Side-chain substitutions in a minibinder against a ubiquinone methyltransferase

The site on 2-polyprenyl-6-hydroxyphenyl methylase/3-demethylubiquinone-9 3-methyltransferase posed a problem of mixed chemistry. Its helices, strands and loops placed hydrophobic side chains among amides, several aspartates and an arginine, so a binder had to cover nonpolar surface while accommodating nearby charges. All structures and outcomes described here came from computational prediction, and none was measured in an experiment.

Target sequence: MISKNTICLWYDGTALDAATFYAQTFPDSDVGTVLRAPGDYPAGKQGDVLTVEFTVMGIPCLGLNGGSGVKHNEAFSFQVATDDQAETDRLWNAIVGNGGQENVCGWCKDKWGLSWQITPRVLTAAIANPDPAAAKRAFDAMMGMGKIDIAAIEAALKG

Starting binder sequence (75 residues): LKLRELNVSDDELADYLLYLVLKDLYGSGEKSRDKSTEIFTTPEGKAIKARVVELIKTSTGSDEELFEEAKRIVQ

Predicted starting complex, target first:
Amino acid sequence: MISKNTICLWYDGTALDAATFYAQTFPDSDVGTVLRAPGDYPAGKQGDVLTVEFTVMGIPCLGLNGGSGVKHNEAFSFQVATDDQAETDRLWNAIVGNGGQENVCGWCKDKWGLSWQITPRVLTAAIANPDPAAAKRAFDAMMGMGKIDIAAIEAALKG
Amino acid sequence: LKLRELNVSDDELADYLLYLVLKDLYGSGEKSRDKSTEIFTTPEGKAIKARVVELIKTSTGSDEELFEEAKRIVQ
């Protein structure tokens, strides 16, 4: 039974490949039911993979092979918390190194254009620091980064 | 087990098949994810994927036989 609330993500024929990549990359992630189209539709034919159920870190998702007319953009992203630099590096490199693209402030895009934020908990706490000068230093440091450098964030906090 | 009926490219099927094989060999945890990273990022791992793609192109057995052959390639 599908969840009552499921994130549907659009792909141009690549939903199974994307779901497989996420399941191999993120913890608590898995590929579920693969549904073949019961009839023809604008983006494909009867028998083609139409939807792929999957989870990303426990979040229920549905990959929809909806065709080439819709593209992902930065308006939607998954924000993944990390606990150290090694975890940050692993996730960042997996996404960017598999046909993805770097962006700024811990953002990147995967091979299919979906946006990810690889966001160490240290950074989240630093920007919310109750000392506004410290928060601003951490924020300004982040603004100069692609992948987040935890040591640089910690250094910025110290002033 | 449904593989060939999925009507996807050989490259996509190879990725999905490898996902299933690694999950079977190493479980659903960090070890399986580490092995997957090796396959997709190292020359040795990419050679494994290439062998699985070739297997998909040439194999005539059941999906279960294809799975077991892919598992032997990974091991």

The binder met the site with an N-terminal loop and two helices. Each candidate carried one substitution and was compared with its parent, the best design up to that point.

Candidate 1. D34Q replaced an aspartate in binder helix 2 that had no persistent contact with the target. The candidate performed on a par with the parent in silico and was not retained. Gln34 formed no lasting contact either, suggesting that this position contributed little to the interface.

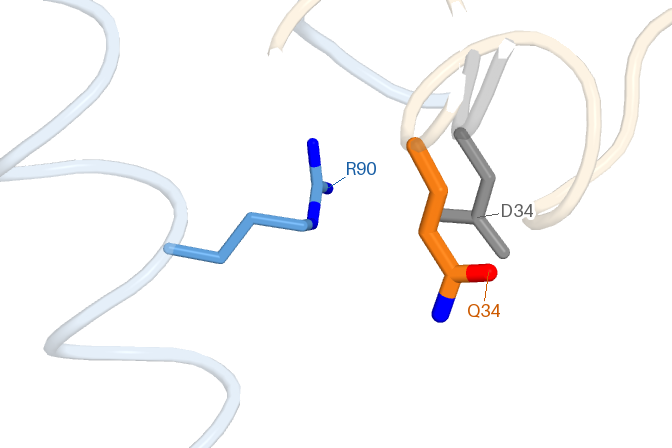
D34Q near target Arg90, with the old side chain in gray, the new one in orange and target residues in blue. Here and below, any dashes link polar atoms that lie close in one sampled model; only those that persist from model to model count as bonds in the text.

Candidate 2. L6A shortened a leucine in the binder's loop that rested against Val34 on a target strand. The result was a predicted loss, and the parent was kept. The complex could not be modelled reliably, so the contacts of Ala6 were unknown, although a methyl group would offer valine less hydrophobic surface.

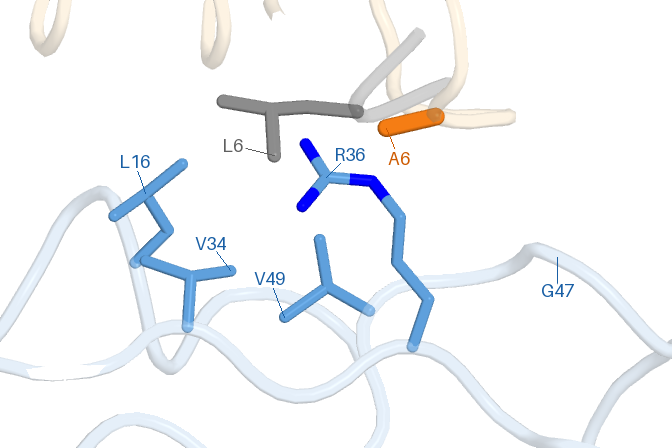
L6A with target Leu16, Val34, Arg36 and Val49.

Candidate 3. L6E put a carboxylate in place of the same leucine beside target Val34. This candidate underperformed in silico and was discarded. Its binding geometry was also uncertain. A charged group was plausibly a poor partner for the nonpolar valine.

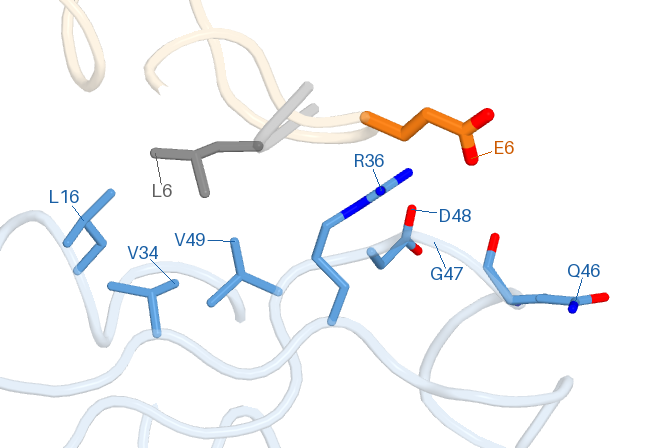
L6E, overlaid on the parent's pose, with target Leu16, Val34, Arg36 and Val49.

Candidate 4. F40R exchanged a phenylalanine in binder helix 2 that lay against target Gln24. It produced a large predicted gain and became the parent. Arg40 packed against target Phe21 and Asn98, while binder Ser36 acquired a hydrogen bond to target Gln24. The long, flexible arginine apparently reached surface that the rigid ring had missed, where its guanidinium group could suit both an aromatic ring and an amide.

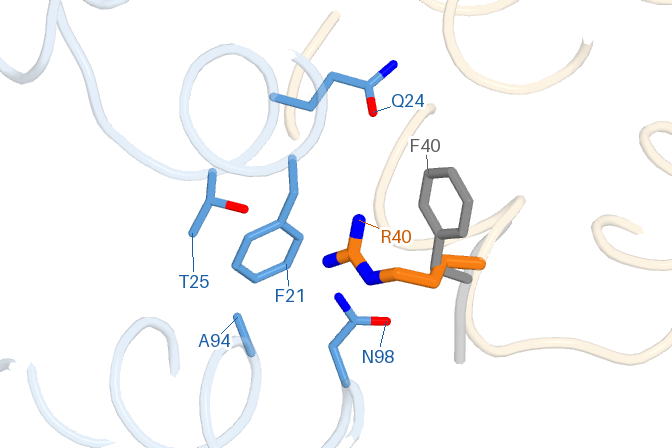
F40R with target Phe21, Gln24, Ala94 and Asn98.

Candidate 5. S36A removed the hydroxyl from a serine in binder helix 2 that both touched target Gln24 and hydrogen-bonded to it. The candidate was expected to be a stronger binder and was carried forward with Arg40. Ala36 kept the packing without the hydrogen bond. Alanine's greater helix propensity, or the lower cost of shielding it from water, may have outweighed the lost bond.

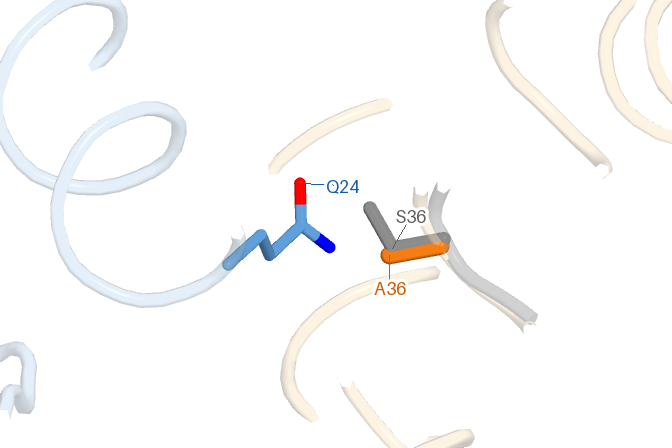
S36A with target Gln24.

Candidate 6. R40Y placed a phenolic ring where binder Arg40 contacted target Phe21 and Asn98. It underperformed by a wide margin in silico, and arginine stayed. Tyr40 only grazed target Gln24. Like the original phenylalanine, it seemed unable to reach the surface that arginine covered.

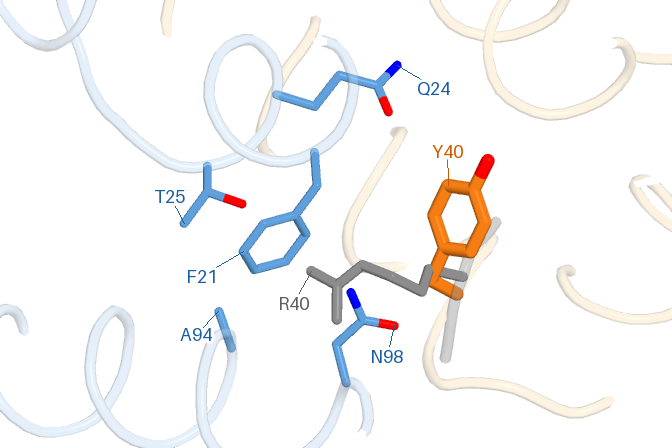
R40Y with target Phe21, Gln24 and Asn98.

Candidate 7. L6A again shortened the binder leucine on target Val34, now in the parent carrying Arg40 and Ala36. A weaker binder was predicted, and leucine was retained. Ala6 touched target Arg36 instead of Val34, and binder Glu5 lost its packing against that arginine. Leucine therefore probably helped position the loop as well as covering the valine.

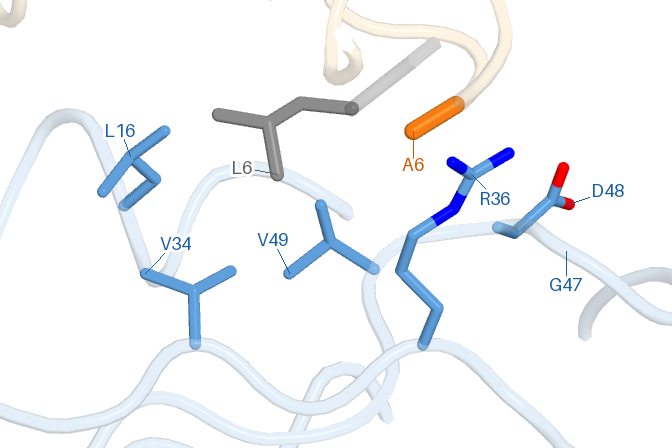
L6A with target Val34, Arg36 and Val49.

Candidate 8. Y16L substituted a tyrosine in binder helix 1 that packed against target Leu16. The predicted loss was large, so the parent stood. The new leucine still touched target Leu16, and binder Leu1 gained contact with target Val34. However, binder Glu5 no longer packed against target Arg36, and binder Glu12 lost a hydrogen bond to the backbone of target Asp17. The larger aromatic side chain may have been needed to keep the neighboring helix and loop seated.

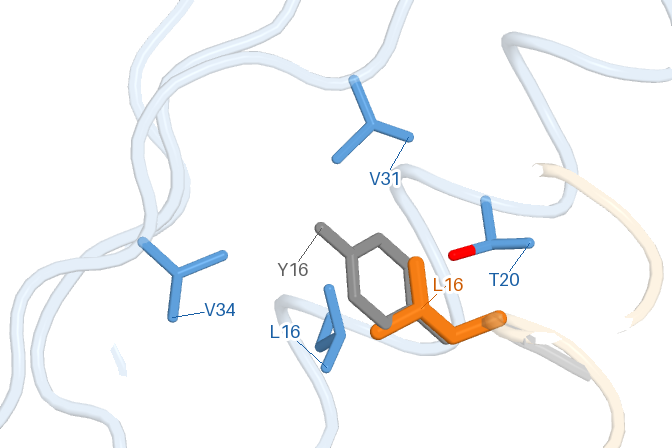
Y16L with target Leu16, Thr20, Val31 and Val34.

Candidate 9. R40E reversed the charge of the binder arginine lying against target Phe21 and Asn98. The candidate was expected to be a much weaker binder and was dropped. Glu40 held no stable contact with the target, consistent with a side chain too short, and perhaps unsuitably charged, for this patch.

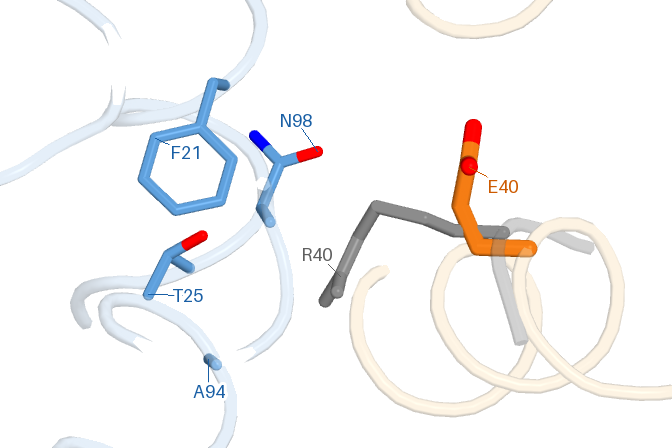
R40E with target Phe21, Thr25, Ala94 and Asn98.

Candidate 10. E5N altered a glutamate in the binder's loop that engaged target Arg36 through a salt bridge, packing and a backbone hydrogen bond. It underperformed in silico, leaving the parent unchanged. Asn5 preserved only the backbone bond. The shorter, neutral side chain could not form the ion pair and lost the packing, which probably accounted for the decline.

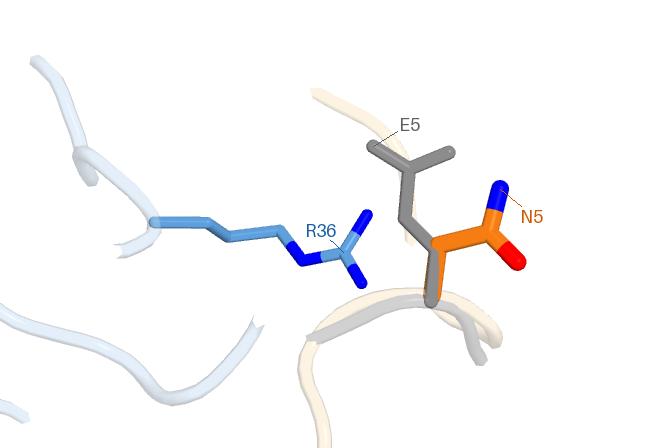
E5N with target Arg36.

Candidate 11. A36V enlarged the binder alanine that sat against target Gln24. This gave a predicted loss, and alanine was kept. Val36 still contacted Gln24, but binder Arg33 ceased to do so. New packing of binder Leu6 against target Val49 and a hydrogen bond from binder Arg40 to target Thr25 evidently did not compensate. Valine may have crowded the site, and like serine it favors a helix less than alanine does.

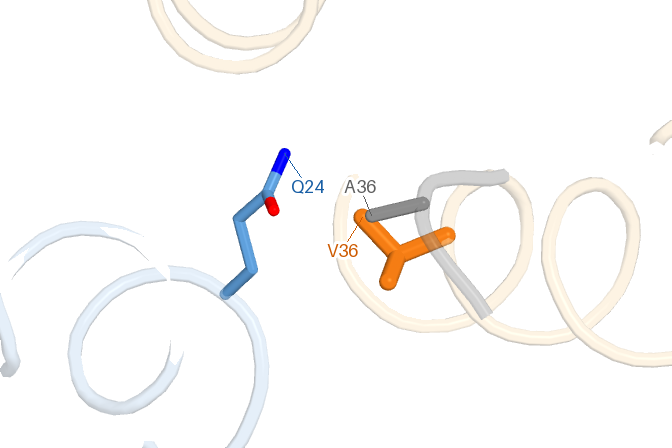
A36V with target Gln24.

Candidate 12. L6E revisited the binder leucine on target Val34, this time alongside Arg40 and Ala36. It fell far short of the parent in silico and was set aside. Once more, no dependable model of the complex emerged. The structural cause remained unresolved, but all the substitutions at this position were consistent with a need for hydrophobic bulk.

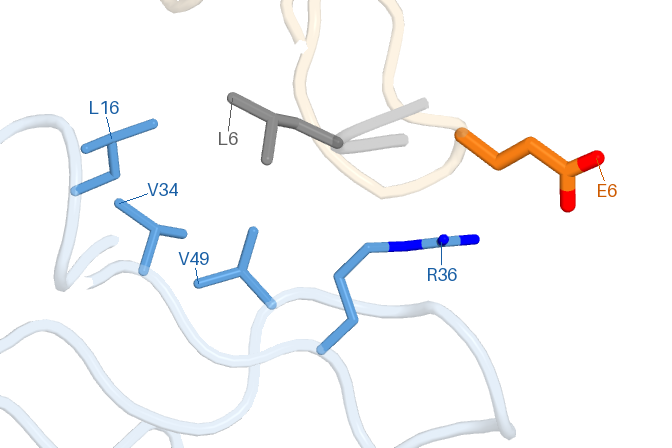
L6E, overlaid on the parent's pose, with target Leu16, Val34, Arg36 and Val49.

Candidate 13. R40Q introduced a neutral amide in place of the binder arginine contacting target Phe21 and Asn98. A large predicted loss followed, and the parent was retained. Gln40 hydrogen-bonded to target Gln24 but made neither of arginine's contacts. Polarity alone thus appeared insufficient, although the substitutions here did not separate arginine's length from its charge.

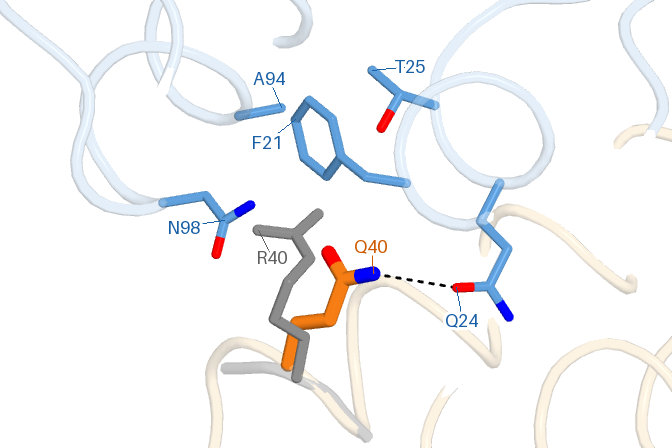
R40Q with target Phe21, Gln24 and Asn98.

Candidate 14. V8M lengthened a valine in the binder's loop that made only marginal contact with target Leu16 and Val49. The candidate was expected to bind much more weakly and was not adopted. Met8 packed against target Leu16, and binder Leu6 reached target Val49. Meanwhile, binder Glu12 lost its hydrogen bond to the backbone of target Asp17 and lay close to that residue's negative charge. The added bulk may have displaced the start of helix 1, trading a favorable polar contact for repulsion.

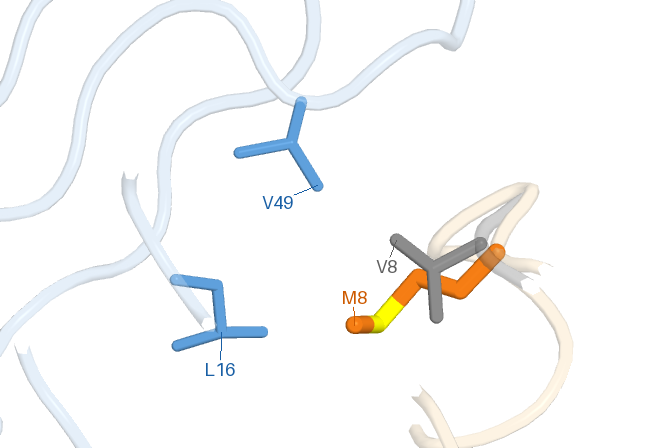
V8M with target Leu16 and Val49.

Candidate 15. K23D reversed the charge of a lysine in binder helix 1 that formed a salt bridge with target Asp30. The outcome was a predicted loss, so lysine remained. Asp23 had no consistent target contact, and binder Tyr19 also lost its hydrogen bond to Asp30. Removing the ion pair and placing an acid near another acid likely disrupted both interactions.

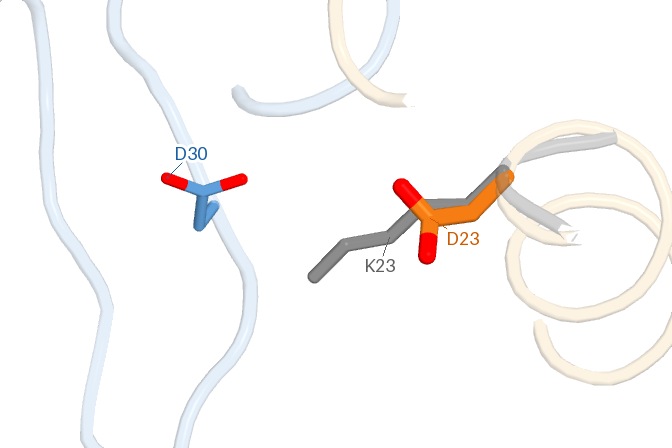
K23D with target Asp30.

Candidate 16. D15H replaced an aspartate in binder helix 1 that lay close to the like charge of target Asp17. It strongly outperformed the parent in silico and succeeded it. His15 hydrogen-bonded to target Asp17 and Gln24 and packed against Asp17, Thr20 and Phe21. Binder Glu12 also gained packing against target Leu16 and a hydrogen bond to its backbone. The imidazole probably helped both by removing repulsion and by supplying a ring capable of hydrogen bonding.

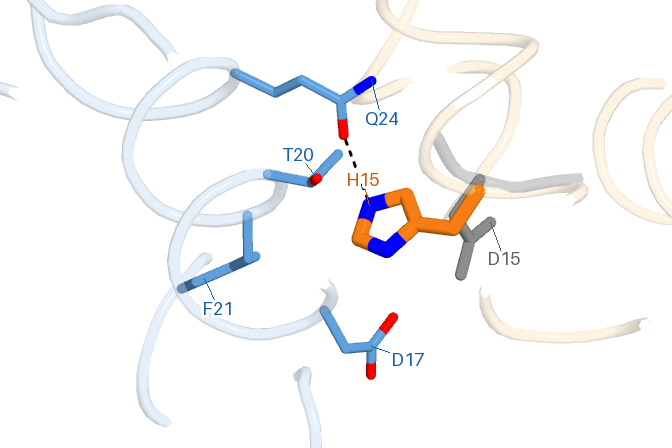
D15H with target Asp17, Thr20, Phe21 and Gln24.

The best design overall was candidate 16, which combined D15H, S36A and F40R. It far outperformed the starting binder in silico, and its interface was predicted with confidence.

Final binder sequence: LKLRELNVSDDELAHYLLYLVLKDLYGSGEKSRDKATEIRTTPEGKAIKARVVELIKTSTGSDEELFEEAKRIVQ

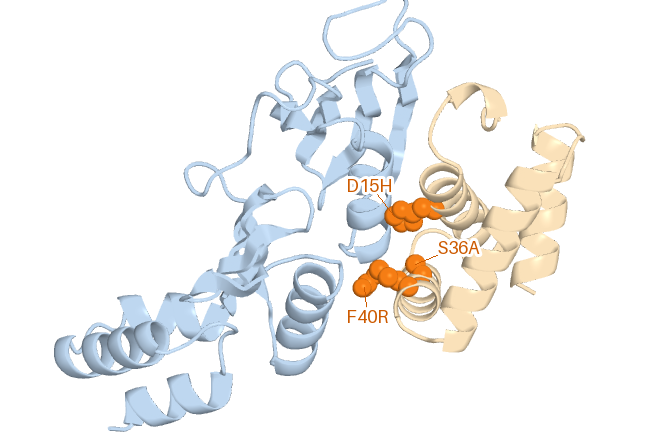
The final complex, with the target in pale blue, the binder in pale orange and side chains that differ from the start as orange spheres.

In the binder's helices, the predictions favored histidine at position 15 beside target Asp17 and Gln24, and arginine at 40, which in the final model reached target Phe21, Ala94 and Asn98. They also favored a small alanine at 36 against target Gln24, an aromatic tyrosine at 16 against target Leu16 and Val31, and a positive lysine at 23 opposite target Asp30. In the loop, they favored glutamate at 5 to pair with target Arg36, a bulky hydrophobic leucine at 6 on target Val34 and Val49, and a compact valine at 8. Binder Asn7, Glu12, Tyr19 and Arg33 also supported the modelled interface, with Tyr19 spanning target Thr20, Ala23, Gln24, Asp30 and Val31, but none was varied.

The predictions disfavored acids facing target Asp17 or Asp30, a small or acidic residue at binder position 6, leucine at 16, a short neutral amide at 5, and extra bulk at 8 or 36. Aromatic, acidic and amide side chains at 40 all fell well short of arginine. An added contact or hydrogen bond did not ensure a predicted gain, particularly when neighboring interactions were lost in exchange.